Interviewer: The target is a fimbrial subunit from Pseudomonadota, with this sequence: MPQTANRKPQTANRKPQTANRKPQLGAVLGVLALLGPPAHAADGLITITGEITDTTCKIEGKEPPHNLLVTLPKISTSALKTAGQTAGSTLFTIKLTDCPASLSGKVSAYFEHGSTTDFDTDNLIAYTPSADVTAAAATLPASPGTVAQNVQIQIANTDGTQVKLGHPFAEQNSATFTLVNTSSSDTHKTATLRYLARYVKTGDSAISAGKVVSYVQYSIAYP

The starting design is a nanobody of 122 residues: QVQLVESGGGLVQPGGSLRLSCAASGFTFSSHLMTWVRQAPGKGPEWIADIIPDGTTFRDDSTKGRFTISRDNAKNTLYLQMTSLKPEDTALYYCTAAVRLPDEPGTIEDYRGPGTQVTVSS

Co-folded model of the target and the binder:
């Protein structure tokens, strides 16, 4: 069922029910049956871990952030007739440069889900912008336009498989790329991350002709 | 095992034409982006063009009007049609593919062939 909000909300406003009772602490023998924590119960404990590093690369020779504009080709509506069809695949790259020589292993792009993510299709929501977009955005627009119907923008790997934008990093299927020396005489590392952006037909109804835009933030996932 | 084998190079006079081929095996060619690269002696590699499975090509460079990338998915073959060749086009030409490793399916690795020499001189 569609929500009047902009996504499928969890029921986050629920008050937790407290099933706890006060533990009894007793200096009185024979009366106190239990010594324990405060009188409430929880359903569980969630542990969240991570790592923040400053052993990182430049992107295209510059310190992050590095903002990209990816321009898909103008295509006919007839290229997108059937739900699930894709068209207009366009290579974009993220070139990591000047990585510390001590950095080794594999890197990937983490495409961060957010307000532009369709969590049911794992694609980017396509918008009809109110004005032409001709430059890379520095921030995610609060009002990117009206939602284009029956078409979205998909991120894919170069083998044609989808990057699943609505999934956590570990399940996103973003390809990894091996860090290598810049040259035989330069042990700073480099990698070129390669992905596709493309149109995807998402519904059975006809799409309207017009310009579309979407946005996704990305981070480099370091080893 | 991934293999890329280029052919069609050789000696040609300025203004001439060549068609390079890259035979691919060991991966699903029809689903992969393919690339032509050249490298002249003493220079770094120069990307020429990319082509995706549906035949759409990318990269606007100084060779765009003279060089045309194409593919035949049924034959697992990548092509580079070169026309109006100039001495500065003399280089080793090779194809590349970024292919998902079978033993590390989350990793994509660049493969290249040995290349085919193109020499443009009178």
């Amino acid at each position: 069922m569609p929500q009047t909000a902009n996504r499928k909300p969890q029921t986050a406003n629920r008050k937790p029910q407290t099933a706890n009772r006060k533990p009894q602490l007793g200096a009185v023998l024979g009366v106190l049956a239990l010594l324990g924590p405060p009188a409430h119960a929880a359903d569980g404990l969630i542990t969240i871990t991570g790592e923040i590093t400053d052993t990182t690369c430049k992107i295209e020779g510059k310190e992050p952030p590095h903002n990209l504009l990816v321009t898909l080709p103008k295509i006919s509506t007839s290229a997108l007739k059937t739900a699930g069809q894709t068209a207009g695949s366009t290579l974009f790259t993220i070139k990591l440069t000047d990585c510390p020589a001590s950095l080794s292993g594999k890197v990937s792009a983490y495409f961060e889900h957010g307000s532009t993510t369709d969590f049911d299709t794992d694609n980017l929501i396509a918008y009809t912008p109110s004005a032409d977009v001709t430059a890379a955005a520095a921030t995610l627009p609060a009002s990117p336009g009206t939602v284009a119907q029956n078409v979205q923008i998909q991120i894919a790997n170069t083998d044609g498989t989808q990057v699943k934008l609505g999934h956590p990093f570990a399940e996103q299927n973003s390809a990894t790329f091996t860090l290598v020396n810049t040259s035989s005489s330069d042990t700073h590392k480099t990698a070129t991350l390669r992905y596709l952006a493309r149109y995807v037909k998402t519904g059975d109804s006809a799409i309207s002709a017009g310009k579309v835009v979407s946005y996704v933030q990305y981070s480099i996932a370091y080893p | 095992q991934v293999q890329l084998v280029e052919s069609g190079g050789g000696l040609v006079q300025p203004g001439g034409s060549l068609r390079l081929s890259c035979a691919a095996s060991g991966f699903t060619f029809s689903s992969h982006l393919m690339t032509w690269v050249r490298q002249a002696p003493g220079k770094g590699p120069e990307w020429i063009a990319d082509i995706i499975p549906d035949g759409t090509t990318f990269r606007d460079d100084s060779t765009k009007g003279r060089f045309t990338i194409s593919r035949d998915n049924a034959k697992n073959t990548l092509y580079l049609q070169m026309t109006s060749l100039k001495p500065e086009d003399t280089a080793l030409y090779y194809c590349t593919a970024a292919v998902r490793l079978p033993d590390e399916p989350g990793t994509i690795e660049d493969y290249r062939g040995p290349g085919t020499q193109v020499t443009v001189s009178s």

How does it sit on the target?

Designer: The prediction cannot place it with confidence. Every structure and binding effect here is a computed estimate, plausible but unmeasured. Residues are numbered sequentially along each chain, not by an antibody scheme.

Interviewer: The first trial changes the binder's isoleucine 108 to asparagine, in CDR3. Is the variant predicted to bind less or more avidly than the start?

Designer: Less avidly. Neither version has a reliable pose, so contacts cannot explain it, though the position may prefer a larger, less polar side chain. The start remains the template, meaning the best design so far.

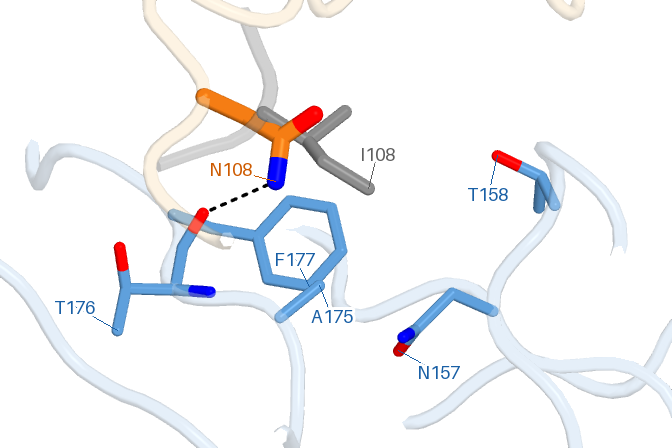
Isoleucine 108 to asparagine, with the old side chain gray, the new one orange, and target residues, including Ala175 and Phe177, blue. Only one of the repeated predictions is pictured each time, with dashes for its possible hydrogen bonds; the text goes by what most predictions agree on, which may be fewer bonds.

Interviewer: Do threonine 56 to serine in CDR2, with leucine 101 to serine and isoleucine 108 to asparagine in CDR3, bring about stronger binding?

Designer: No, predicted binding weakens, and the binder still has no settled position. Asn108 is unfavorable alone, so the effect of the serines is unclear.

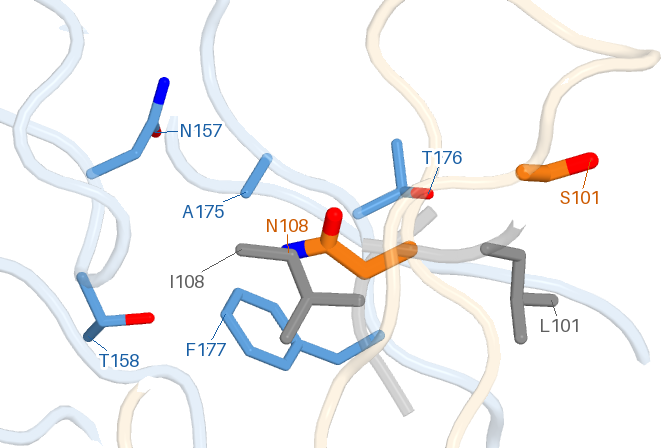
Isoleucine 108 to asparagine and leucine 101 to serine, with target Asn157, Thr158 and Ala175 to Phe177.

Interviewer: Is arginine 100 to threonine in CDR3, again with isoleucine 108 to asparagine, a gain or a loss?

Designer: Seemingly a loss in predicted binding, so the template stays. There is no dependable interface to inspect, and Thr100 cannot be judged apart from Asn108.

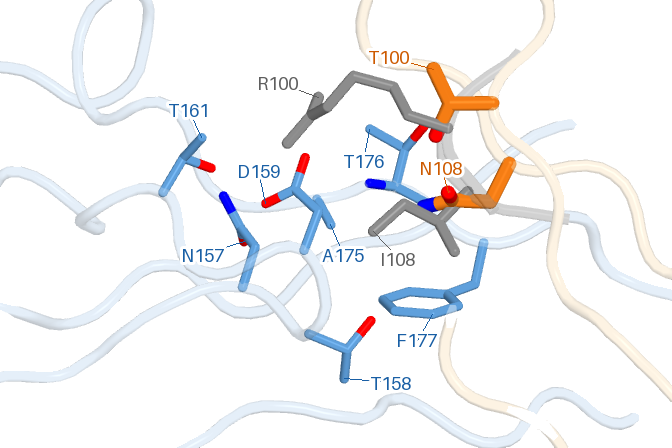
Arginine 100 to threonine and isoleucine 108 to asparagine, with target residues including Asp159, Thr161 and Phe177.

Interviewer: Does glutamate 109 to arginine, also in CDR3, leave affinity intact?

Designer: Predicted affinity actually increases, and this becomes the template. The binder now takes a definite pose, with Arg109 hydrogen bonding to target Thr178. It also lies near the positively charged target Lys106, so simple charge attraction does not explain the gain. Glutamate may just suit this spot poorly.

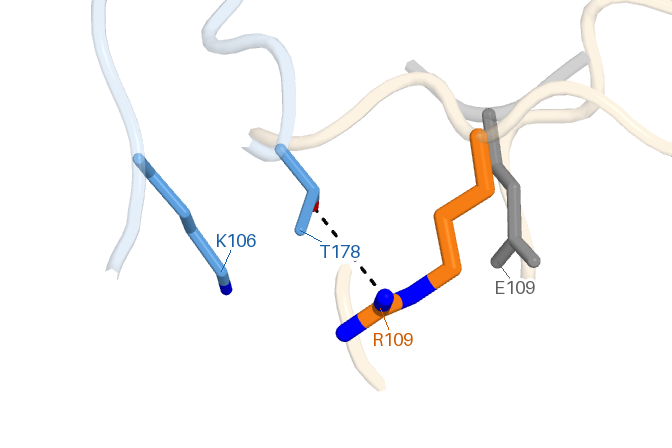
Glutamate 109 to arginine, with target Lys106 and Thr178.

Interviewer: In that pose, Phe58 of CDR2 rests against target Thr90 and Leu91. With phenylalanine 58 to serine, does the design bind less or more avidly?

Designer: Far less avidly, by the prediction, and the pose becomes uncertain again. A small polar serine probably cannot replace the broad nonpolar surface that the ring lays against this strand. Phe58 stays.

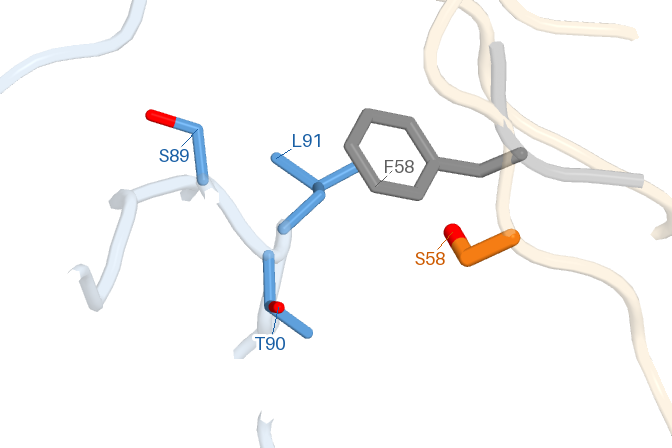
Phenylalanine 58 to serine, with target Ser89, Thr90 and Leu91.

Interviewer: The binder's Ile108 touches target Ala175 and Phe177, and its backbone hydrogen bonds to that of Thr176. Does isoleucine 108 to tyrosine strengthen binding?

Designer: Yes, much stronger binding is predicted, and Tyr108 joins the template. It keeps those contacts and adds backbone pairing with target Thr178. Elsewhere, binder Leu33 now meets target Arg194, and binder Arg109 leans on Thr178. The aromatic ring probably covers Ala175 and Phe177 better, helping CDR3 lie along the target strand.

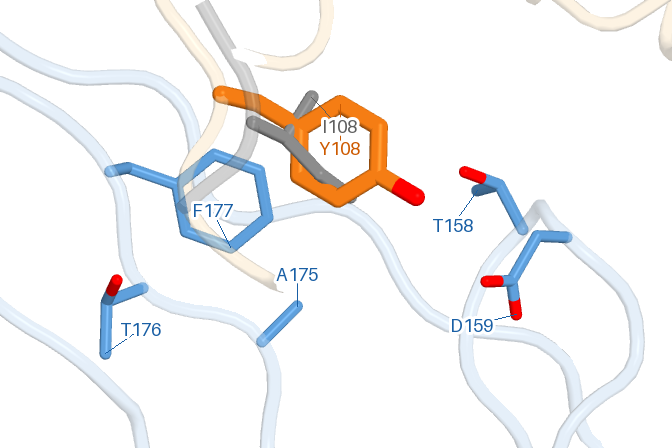
Isoleucine 108 to tyrosine, with target residues including Ala175, Thr176 and Phe177.

Interviewer: Its neighbor Thr107 hydrogen bonds to target Thr176. Is threonine 107 to asparagine, together with tyrosine 108 to histidine, a gain or a loss?

Designer: A loss in the prediction, so neither is kept. Asn107 actually makes additional contacts, touching target Lys106 and Thr176 and hydrogen bonding to Thr176, Thr178 and the Phe177 backbone. His108 retains the tyrosine's partners. However, the salt bridge from binder Glu104 to target Lys106 disappears. That, or the smaller and more polar ring, may outweigh the new hydrogen bonds, but neither replacement is tested alone.

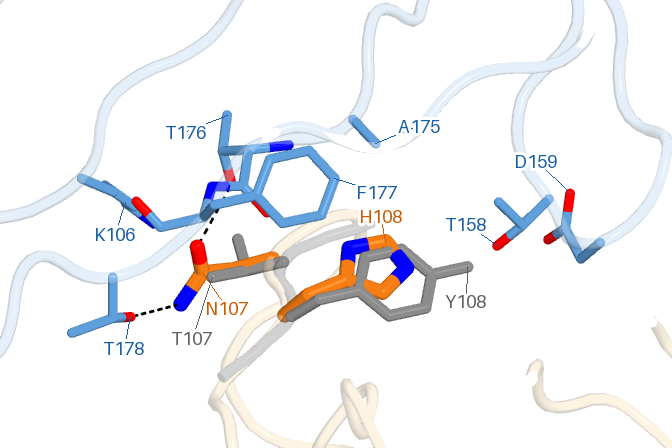
Threonine 107 to asparagine and tyrosine 108 to histidine, with target residues including Lys106 and Ala175 to Thr178.

Interviewer: The binder's Arg109 lies against target Thr178 and Val180. Does arginine 109 to lysine leave affinity intact?

Designer: Yes, computed affinity is about the same. Lysine touches the same residues, probably because both side chains offer a long hydrocarbon stem. The template keeps arginine.

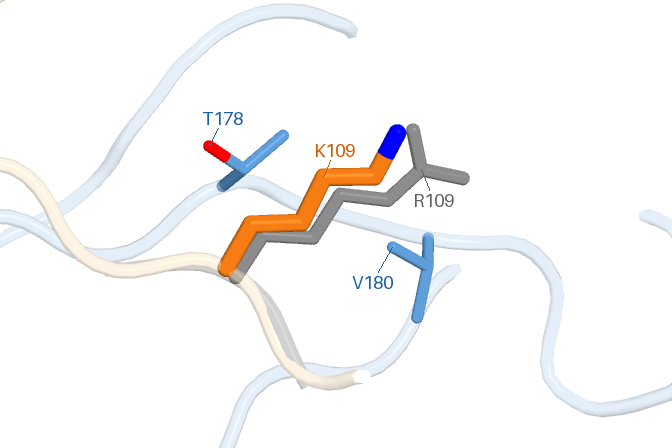
Arginine 109 to lysine, with target Thr178 and Val180.

Interviewer: Tyrosine 108 to asparagine replaces the ring lying on target Ala175 and Phe177. Does that variant bind less or more avidly?

Designer: It is expected to bind far less avidly, and it can no longer be placed reliably. Asparagine could in principle make the same backbone hydrogen bonds, which suggests that side-chain packing is what holds this segment in position. Tyr108 stays.

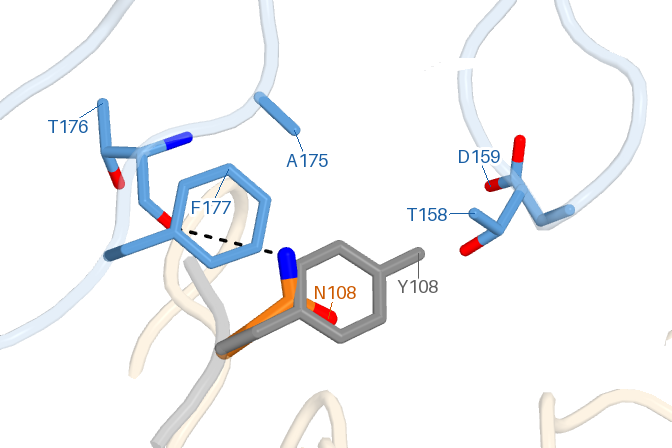
Tyrosine 108 to asparagine, with target residues including Ala175, Thr176 and Phe177.

Interviewer: Back at the contact with target Thr90 and Leu91, does phenylalanine 58 to threonine bring about stronger binding?

Designer: No, modelled binding weakens, and the template is unchanged. The pose survives, but Thr58 only grazes Leu91. Like serine, threonine seems too small and polar to cover this patch.

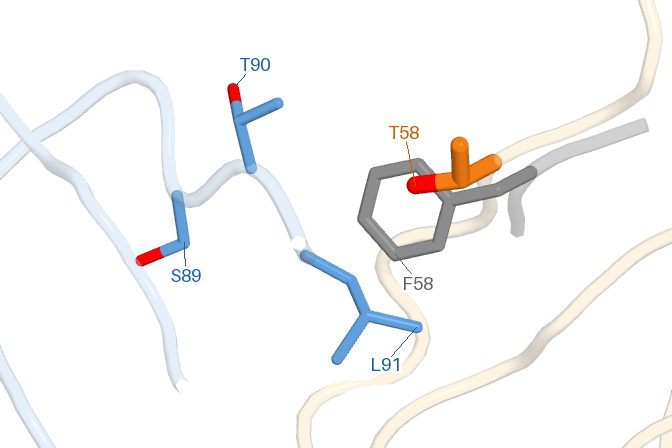
Phenylalanine 58 to threonine, with target Ser89, Thr90 and Leu91.

Interviewer: The next trial combines leucine 33 to arginine in CDR1 with glycine 106 to arginine and arginine 109 to histidine in CDR3. Leu33 touches target Leu91, Thr158 and Arg194, Gly106 pairs with the backbone of target Thr176, and Arg109 meets target Thr178 and Val180. Gain or loss?

Designer: Seemingly a large loss in predicted binding, with no trustworthy pose, so none is kept. Arg33 would bring a long, positive side chain near target Arg194, which could cause crowding or repulsion. Either of the other replacements could also be responsible.

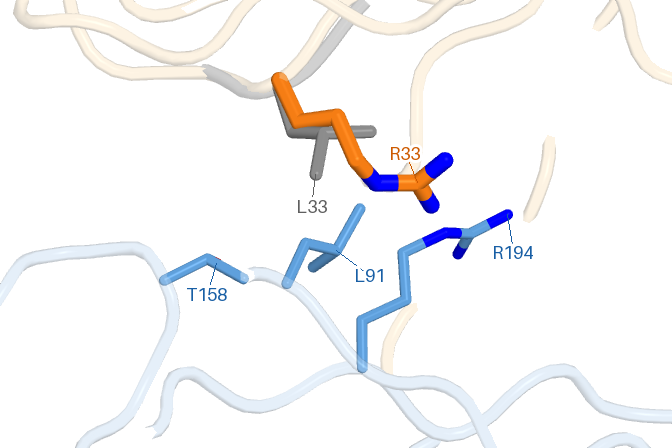
Leucine 33 to arginine, with the variant laid onto the template's pose beside target Leu91, Thr158 and Arg194.

Interviewer: Now take histidine 32 to serine with glycine 106 to leucine. His32, in CDR1, has no consistent target contact, while Gly106 has its backbone bond to target Thr176. Is affinity left intact?

Designer: Computed affinity actually rises, and both enter the template. Leu106 keeps the backbone bond and adds side-chain contacts with target Asn157, Asn173 and Ala175, covering surface that glycine cannot reach. That is a plausible source of the gain, although Ser32, still without a steady partner, could contribute indirectly.

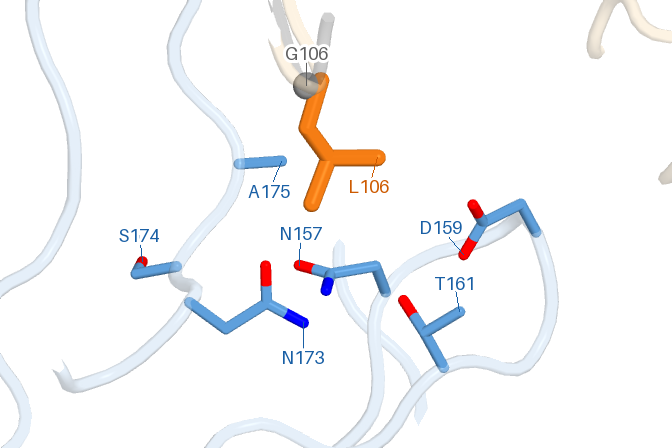
Glycine 106 to leucine, with target residues including Asn157, Asn173 and Ala175.

Interviewer: Does arginine 109 to serine, shortening the side chain on target Thr178 and Val180, give stronger binding?

Designer: No, predicted binding roughly matches the template, which retains arginine. Ser109 loses Val180 but touches Thr178 and hydrogen bonds to it. Neither length nor positive charge appears essential, so the earlier gain here may owe more to removing glutamate than to adding arginine.

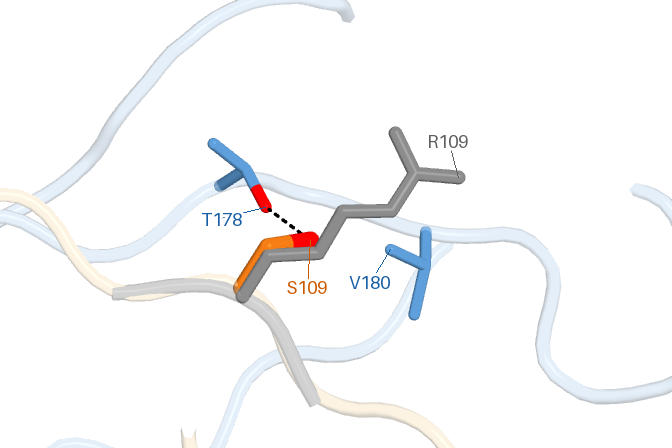
Arginine 109 to serine, with target Thr178 and Val180.

Interviewer: Next come aspartate 50 to threonine and proline 53 to valine in CDR2, with arginine 100 to leucine in CDR3. Asp50 sits against target Leu91, Pro53 brushes target Thr158, and Arg100 forms a salt bridge with target Asp159. Is that a gain or a loss?

Designer: Seemingly a gain in modelled binding, and all three are carried forward. Thr50 still meets Leu91, while Val53 and Leu100 make no lasting target contact. The salt bridge is gone, as is binder Leu33's contact with Leu91, so the contacts do not explain the gain. Removing a charge beside the nonpolar Leu91 may lower the cost of shedding water, but no replacement is isolated.

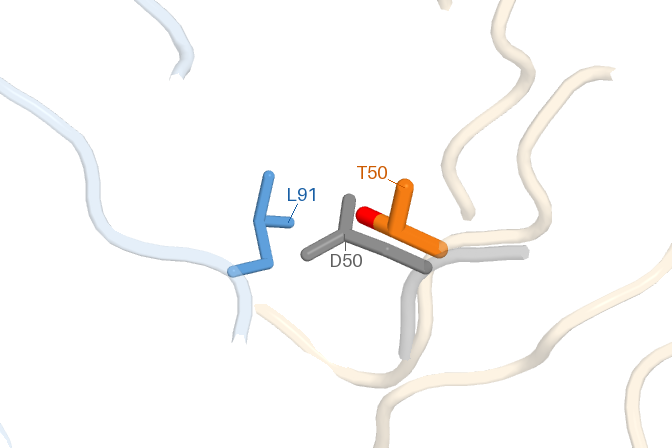
Aspartate 50 to threonine, with target Leu91.

Interviewer: The binder's Leu33 now touches target Thr158 and Arg194. Does leucine 33 to valine leave affinity intact?

Designer: Predicted affinity actually increases, and Val33 is kept. It holds on to Thr158 and gives up Arg194, while Ile52 in the binder's CDR2 gains a contact with Thr158. The shorter side chain may let the neighboring loop settle closer.

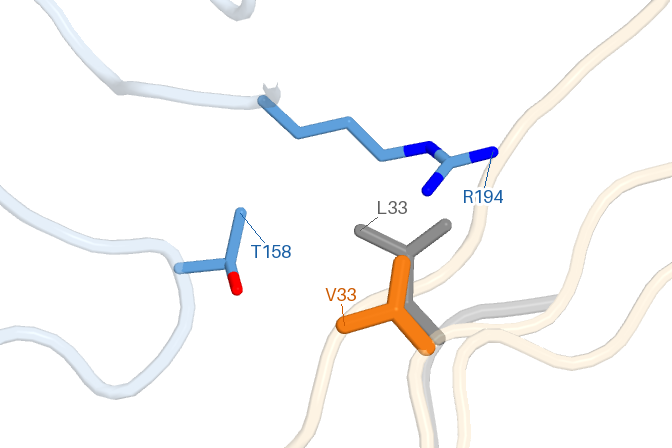
Leucine 33 to valine, with target Thr158 and Arg194.

Interviewer: Which design is best overall?

Designer: That last variant, which has a confidently modelled interface and is predicted to bind far better than the start. It carries Ser32, Val33, Thr50, Val53, Leu100, Leu106, Tyr108 and Arg109.

Its sequence is: QVQLVESGGGLVQPGGSLRLSCAASGFTFSSSVMTWVRQAPGKGPEWIATIIVDGTTFRDDSTKGRFTISRDNAKNTLYLQMTSLKPEDTALYYCTAAVLLPDEPLTYRDYRGPGTQVTVSS

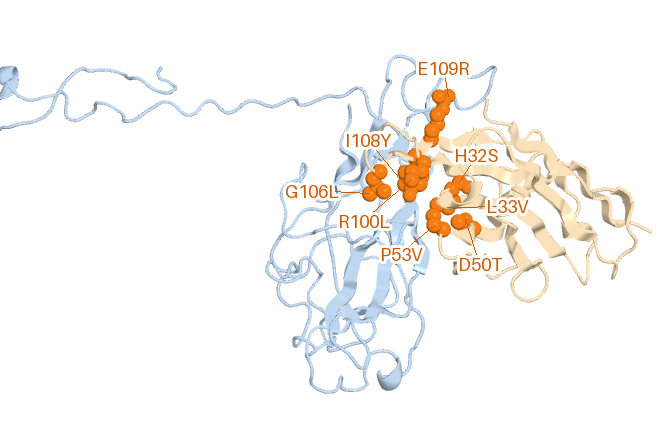
The whole final complex, with the target pale blue, the binder pale orange and side chains that differ from the start as orange spheres.

Interviewer: What does this target want from a binder?

Designer: The predictions favor two well-packed regions. In one, CDR3 pairs its backbone with target Thr176 and Thr178, with tyrosine at binder position 108 over target Ala175 and Phe177. Leucine at binder position 106 probably extends that packing. In the other, phenylalanine at binder position 58 covers target Ser89 to Leu91 and Leu196. Nearby, the binder's uncharged Thr50 meets Leu91, while its compact Val33 and nonpolar Ile52 meet target Thr158.

Salt bridges join binder Glu104 to target Lys106 and binder Asp110 to target Arg194, though neither is tested directly. Binder position 109 is permissive, accepting arginine, lysine or serine.

The predictions disfavor small polar residues at binder positions 58 and 108, and glutamate at 109. They also disfavor Asn107 with His108, and Arg33 with Arg106 and His109, at least as combinations. Overall, they favor keeping the aromatic packing and backbone pairing over simply adding polar contacts.